Q: The target is a DUF3598 domain-containing protein from Pseudomonadota.

Target sequence: MNPIKQFMPALLRHNGIWEGIYHLVDAEGKTLDRHHSCIEVRFPESGSYHYTQKNYFWWGDGRDTHGEYPGVCRDGVLYWDNELIRGKAWSVDELSTVLTWQRHDTPDAYLYELIVINQTNDQRSRTWHWFRDGVIYQRTLIEESKISD

Starting minibinder sequence: DMTFEEFKSKFNDKIPEDYLRQLYRLFKFMGGSFEDFAEILKKNRKRFLKYGGYDFDLDEDDFKKFFFK

Predicted starting complex, target first:
């Protein structure tokens, strides 16, 4: 049995395929980058991972990238520790989840992320606060809609 | 496995090829079933029209006529 169903049931709201826009801004709110995203979130019933997330990102100029972010739930906390990221997430309430995490491609920064989903589970907002030496220097602002279960 | 040229042939000729290439990458990411992908586009038509540079809205029937052959 997947422990997320018992210990982090609020995360189940996020199941499905999400499409949206990532908007990177600096400390003054000036746009540094924008790209599209499609993200598949699943909660496997068996196997080593309790959470899977597949990301596809693309830019208007034709660049794209993809990644996978499997996670393990222990003691009501979801963990990632893989080649791409290290971090953890926990539920604040039934609609709100917080993450603290780090990207291996940006080792001088760590991220504090808030995710808020709506009551009908078809819209969510995510904000990454990027910290370097204890100071916020940029944000990634993300708006997503669920386009498929 | 559907090629890009096969994928492109499903859409109205007026849809820009650059946008179709973006849709093709998304289509492959989502599992590569055209029937499933077309349904996703239709259910989310306002969003995908906007991404294609179209600032109007269409109902499902008009969207199908506009977007697909």

A: All the structures and binding changes here are predicted by computation, and none is measured.

Q: Do F29M, I40K and F48T together damage the interface between this binder and the target?

A: Yes, binding likely suffers, so the starting design remains the incumbent, the best so far. Binder helices 2 and 3 each lose an aromatic ring, and helix 3 gains a charge. Neither design can be placed reliably on the target, so contacts offer no explanation.

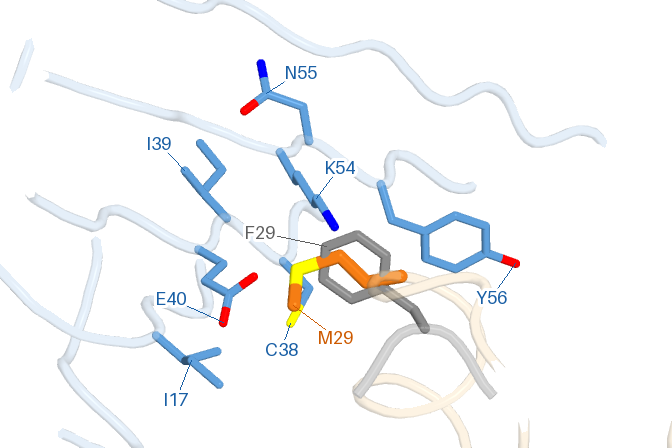
F29M near target Cys38, Lys54 and Tyr56, with the old side chain gray, the new one orange and target residues blue. In every panel, a dashed line is a polar contact in that particular model; the text counts only contacts that most of the models share.

Q: Is F29Y a gain-of-affinity replacement?

A: No, it reduces predicted affinity. Tyrosine adds only a hydroxyl to binder Phe29, which suggests a polar tip is unwelcome there, though the binding arrangement remains uncertain.

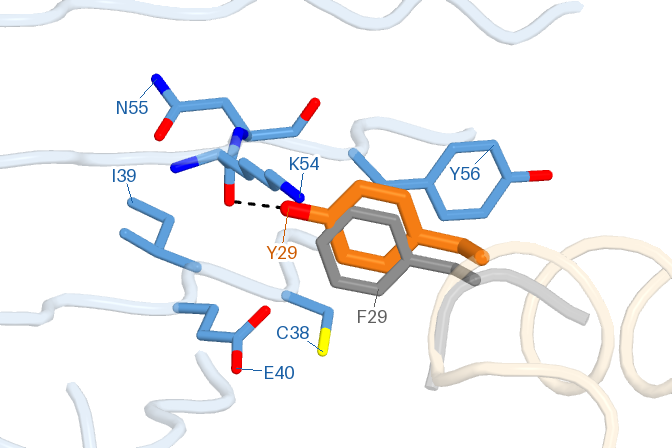
F29Y beside target Cys38, Glu40 and Tyr56.

Q: Verdict on I40F with F48Y?

A: Detrimental, by prediction. Both replacements enlarge side chains on binder helix 3, but without a dependable structure of the complex or separate variants, neither can be singled out.

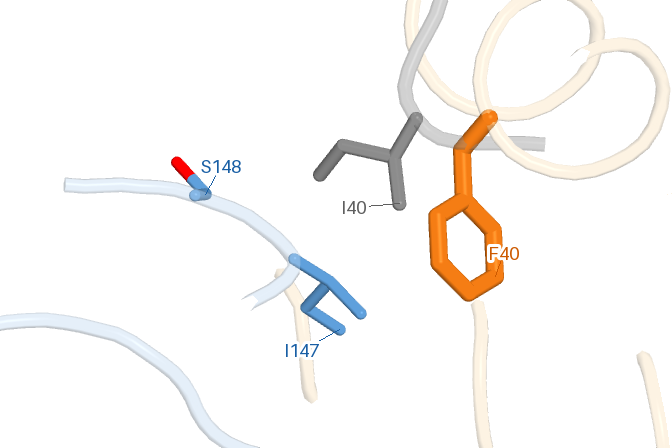
I40F near target Ile147 and Ser148.

Q: Is the Y51L design predicted to improve on the incumbent?

A: Yes, it is a predicted improvement and becomes the incumbent. With Tyr51 the binder has no settled position; now it has one, with Leu51 on helix 3 resting against target His36 and Trp58. A smaller, wholly nonpolar side chain may fit these rings better than tyrosine does.

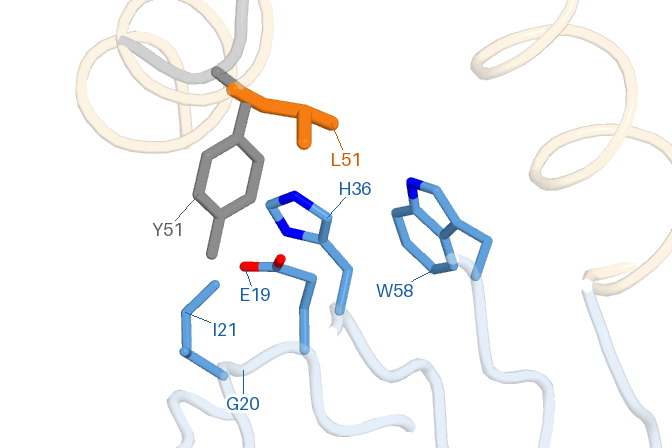
Y51L beside target Glu19, His36 and Trp58.

Q: Do F29P and R47I damage the interface?

A: Yes, binding likely suffers badly. In the incumbent, binder Phe29 lies against target Cys38, Lys54, Asn55 and Tyr56. Binder Arg47 forms a salt bridge with target Glu19 and hydrogen bonds to its backbone and to target Ser145. The new design has no reliable placement. Proline may distort helix 2, and isoleucine cannot supply arginine's polar bonds, so either could be responsible.

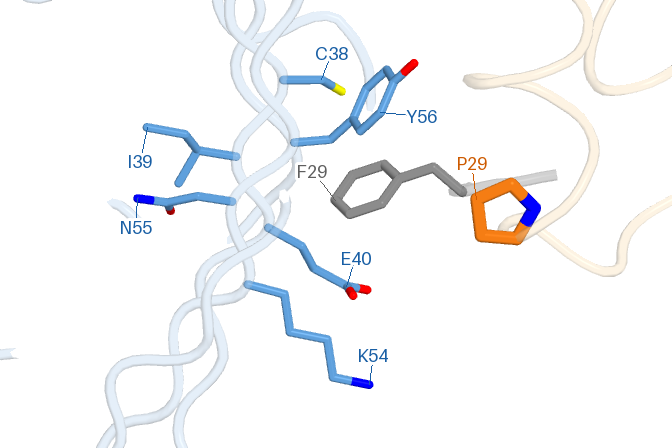
F29P laid onto the earlier design's pose, near target Cys38, Lys54 and Tyr56.

Q: Does Q22F with F29Y bring a gain in affinity?

A: No, modelled affinity falls, and the binder's position becomes uncertain. Binder Gln22 hydrogen bonds to target Trp58, a bond phenylalanine cannot keep. F29Y, already unfavorable alone in the starting design, alters the ring lying against target Cys38 and Tyr56. Both may contribute.

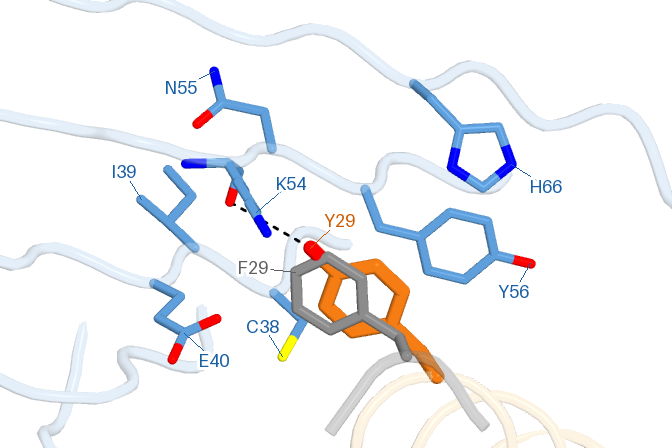
F29Y with target Cys38, Tyr56 and His66.

Q: Verdict on R47T?

A: Strongly detrimental in the prediction, and the binder no longer docks convincingly. Threonine is short and neutral, so it probably cannot replace binder Arg47's bonds to target Glu19 and Ser145. This lone replacement points to the arginine as an anchor.

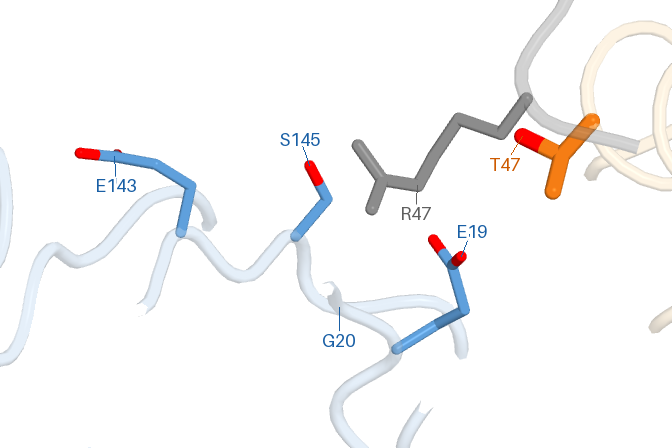
R47T near target Glu19, Glu143 and Ser145.

Q: Is the design with Q22G, L26D and F29Y expected to beat the incumbent?

A: No, it is a large predicted step backward, with no clear binding arrangement. Binder Leu26 ordinarily nestles against target Cys38 and Trp58, where burying aspartate's charge would probably be costly. Glycine also removes the side chain that bonds to target Trp58 and may loosen helix 2, while F29Y adds its hydroxyl again. Their shares cannot be separated.

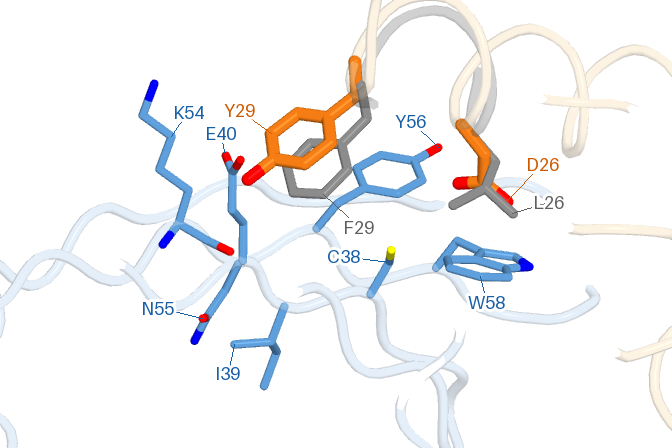
F29Y and L26D laid onto the earlier design's pose, near target Cys38, Tyr56 and Trp58.

Q: Does F29M with R47E harm the interface?

A: Yes, binding likely suffers greatly, and the complex is no longer well defined. Glutamate puts a negative charge where binder Arg47 pairs with target Glu19, plausibly turning attraction into repulsion. Methionine also gives up the flat ring that meets target Cys38 and Tyr56.

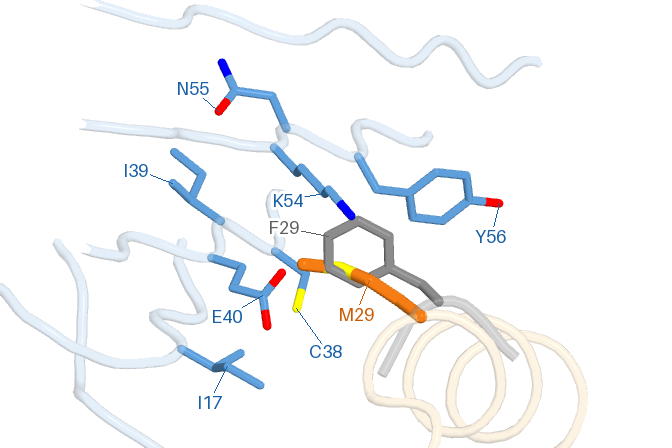
F29M among target Ile17, Cys38 and Tyr56.

Q: Are Q22L and M30L a gain-of-affinity pair?

A: Yes, predicted affinity improves, and both join Y51L in the incumbent. Binder position 22 trades its hydrogen bond to target Trp58 for nonpolar packing, which leucine is well suited to make against an indole ring. Binder Met30 touches target Ile17 and Ile147, whereas Leu30 keeps only Ile17. The backbone of binder Phe29 also gains a hydrogen bond to target Lys54. The credit belongs to the pair.

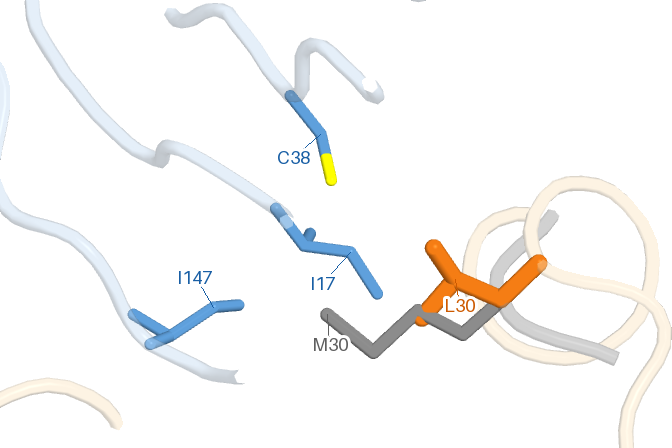
M30L near target Ile17, Cys38 and Ile147.

Q: Verdict on L22M with L26V?

A: Detrimental, as modelled. Binder Met22 still meets target Trp58. So does the shorter Val26, but it gives up Leu26's contacts with target Cys38 and Tyr56. Elsewhere, binder Arg25 shifts its hydrogen bond from target Tyr56 to the backbone of target Gly62, binder Phe29 loses its bond to target Lys54, and binder Leu51 leaves target Trp58. The pair seems to unsettle the wider interface.

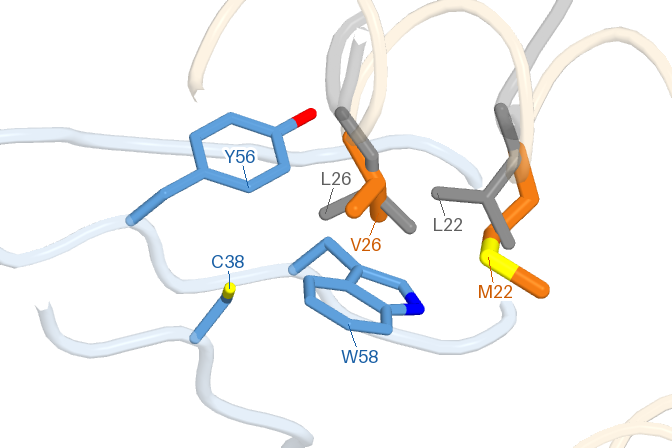
L26V and L22M beside target Cys38, Tyr56 and Trp58.

Q: Is the L51E design predicted to be an improvement?

A: No, the prediction is a long step backward. Binder Leu51 leans on target Trp58, and with glutamate the binder finds no dependable position. A carboxylate probably suits that aromatic surface poorly. Since leucine also outdoes tyrosine, the site appears to prefer a moderately sized nonpolar group.

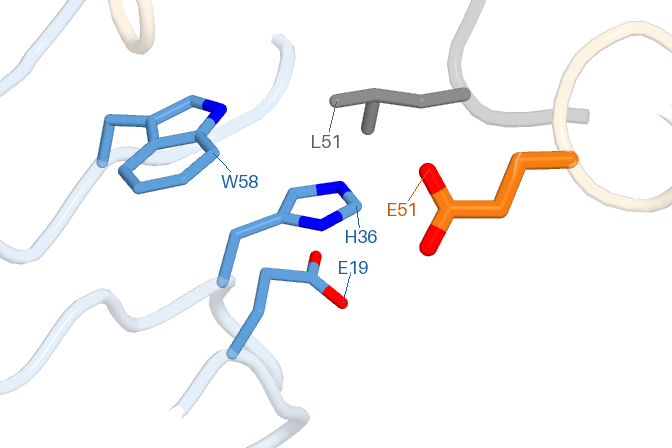
L51E near target Glu19, His36 and Trp58.

Q: Do I40F, L49F and D55F damage the interface?

A: Yes, binding likely suffers severely, and the docking becomes uncertain. Binder Ile40 sits against target Ile147 and Ser148, where phenylalanine may be too bulky, consistent with the earlier design containing I40F. Binder Leu49 on helix 3 and Asp55 in a loop make no lasting target contact, but replacing them could disturb the binder's own fold.

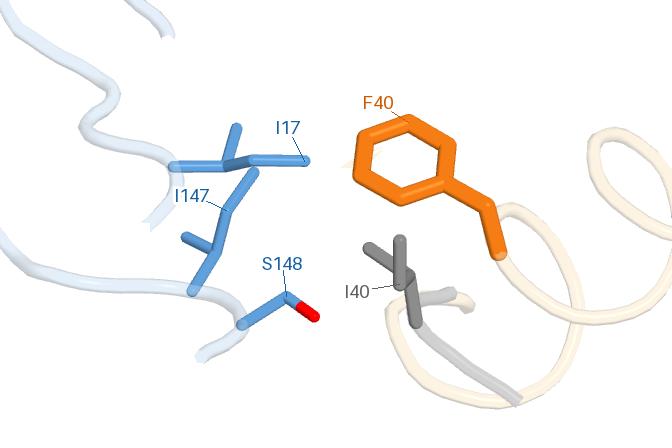
I40F with target Ile17, Ile147 and Ser148.

Q: Is L22F a gain-of-affinity replacement?

A: No, it sharply reduces expected affinity. Binder Leu22 fits against target Trp58, while Phe22 leaves no trustworthy arrangement. Both are hydrophobic, so the larger, rigid ring is probably the wrong shape for this spot.

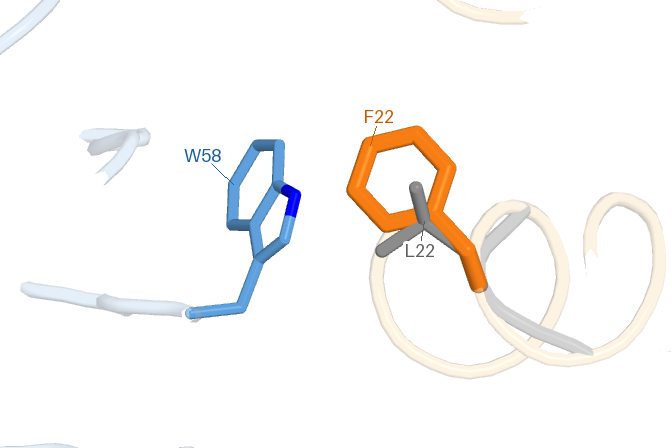
L22F laid onto the earlier design's pose, beside target Trp58.

Q: Verdict on R25K?

A: Beneficial by prediction, and it carries forward into the incumbent. On binder helix 2, Lys25 keeps arginine's salt bridge to target Asp64 and its packing against target Tyr56, but drops the hydrogen bond to that tyrosine. That bond appears dispensable, although the contacts do not explain why lysine does better.

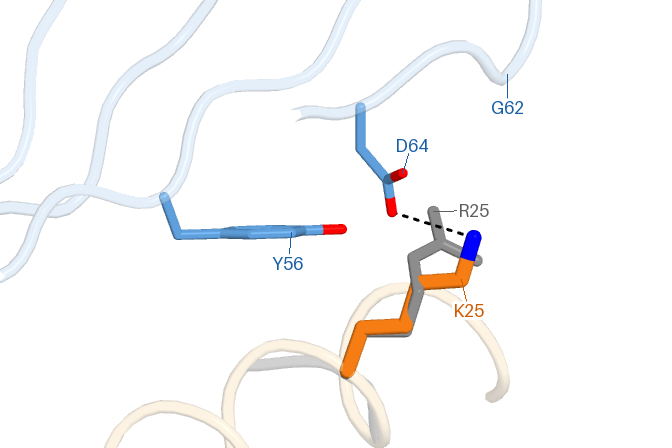
R25K near target Tyr56, Gly62 and Asp64.

Q: Is the K28V design expected to improve on the incumbent?

A: No, it is predicted to be roughly equal, so binder Lys28 stays. Although this position is on helix 2, neither side chain engages the target consistently, which probably explains the indifference.

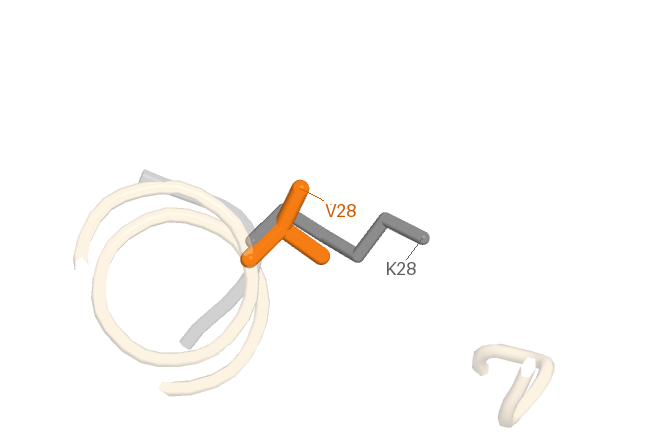
K28V, with no target residue close enough to be drawn.

Q: Do L30M, F56E and K65D hurt the interface?

A: No, they likely benefit binding, and this design becomes the incumbent. The restored binder Met30 touches target Ile17, as Leu30 does. Binder positions 56, in a loop, and 65, on helix 4, have no persistent target contact before or after. Binder Phe29 now also reaches target Ile39 and Glu40, perhaps through a small shift in seating, but no single replacement can claim the gain.

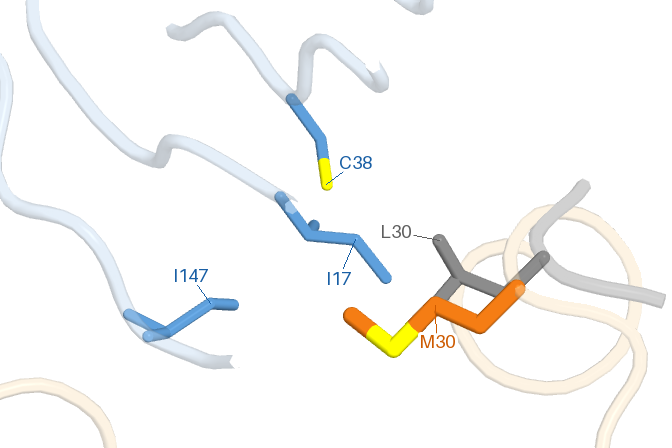
L30M beside target Ile17, Cys38 and Ile147.

Q: Does L22M alone bring a gain in affinity?

A: No, computed affinity drops. Binder Met22 keeps leucine's contact with target Trp58, yet binder Phe29 loses its packing against target Ile39 and its backbone bond to target Lys54. Leucine's branched shape may seat helix 2 better. This also suggests that L26V need not account for the whole loss in the earlier pair.

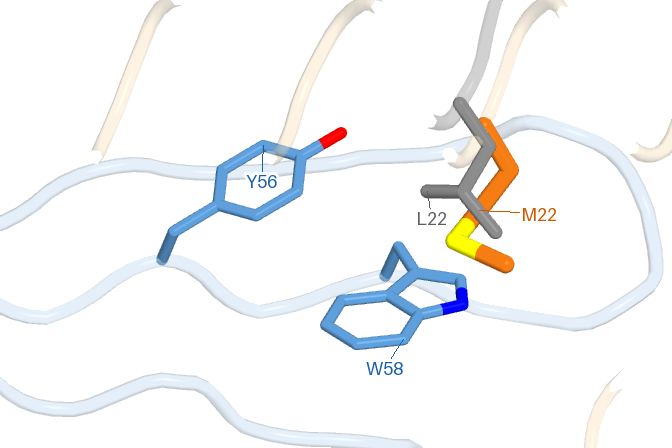
L22M near target Tyr56 and Trp58.

Q: Which design is best overall?

A: The one carrying Q22L, R25K, Y51L, F56E and K65D, with position 30 back at methionine. It is predicted to bind far better than the start, with a confidently modelled interface.

Final sequence: DMTFEEFKSKFNDKIPEDYLRLLYKLFKFMGGSFEDFAEILKKNRKRFLKLGGYDEDLDEDDFKDFFFK

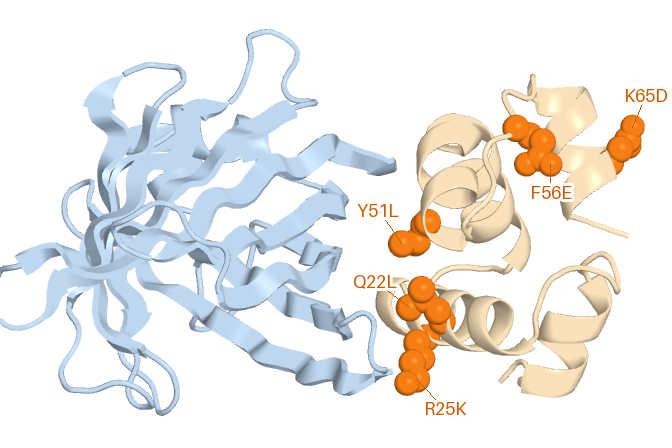
The whole final complex, with the target pale blue, the binder pale orange and side chains that differ from the start as orange spheres.

Q: What does this target want from a binder?

A: The predictions favor binder helices 2 and 3 laying closely fitted nonpolar side chains across the target's strands. Binder Leu22, Leu26 and Leu51 gather around target Trp58, with single replacements supporting leucine at 22 and 51. Binder Phe29 covers target Cys38 to Glu40 and Lys54 to Tyr56. Binder Met30 meets target Ile17, while binder Ile40, Asn44 and Phe48 meet target Ile147, though their individual contributions are not isolated.

The predictions also favor long, positive side chains facing the target's acids: binder Arg47 at target Glu19, and binder Lys25 at target Asp64. They disfavor phenylalanine or methionine at binder position 22, tyrosine at 29, threonine at 47, and tyrosine or glutamate at 51. Evidence from combined replacements also cautions against aspartate or valine at 26, proline or methionine at 29, phenylalanine at 40, and isoleucine or glutamate at 47.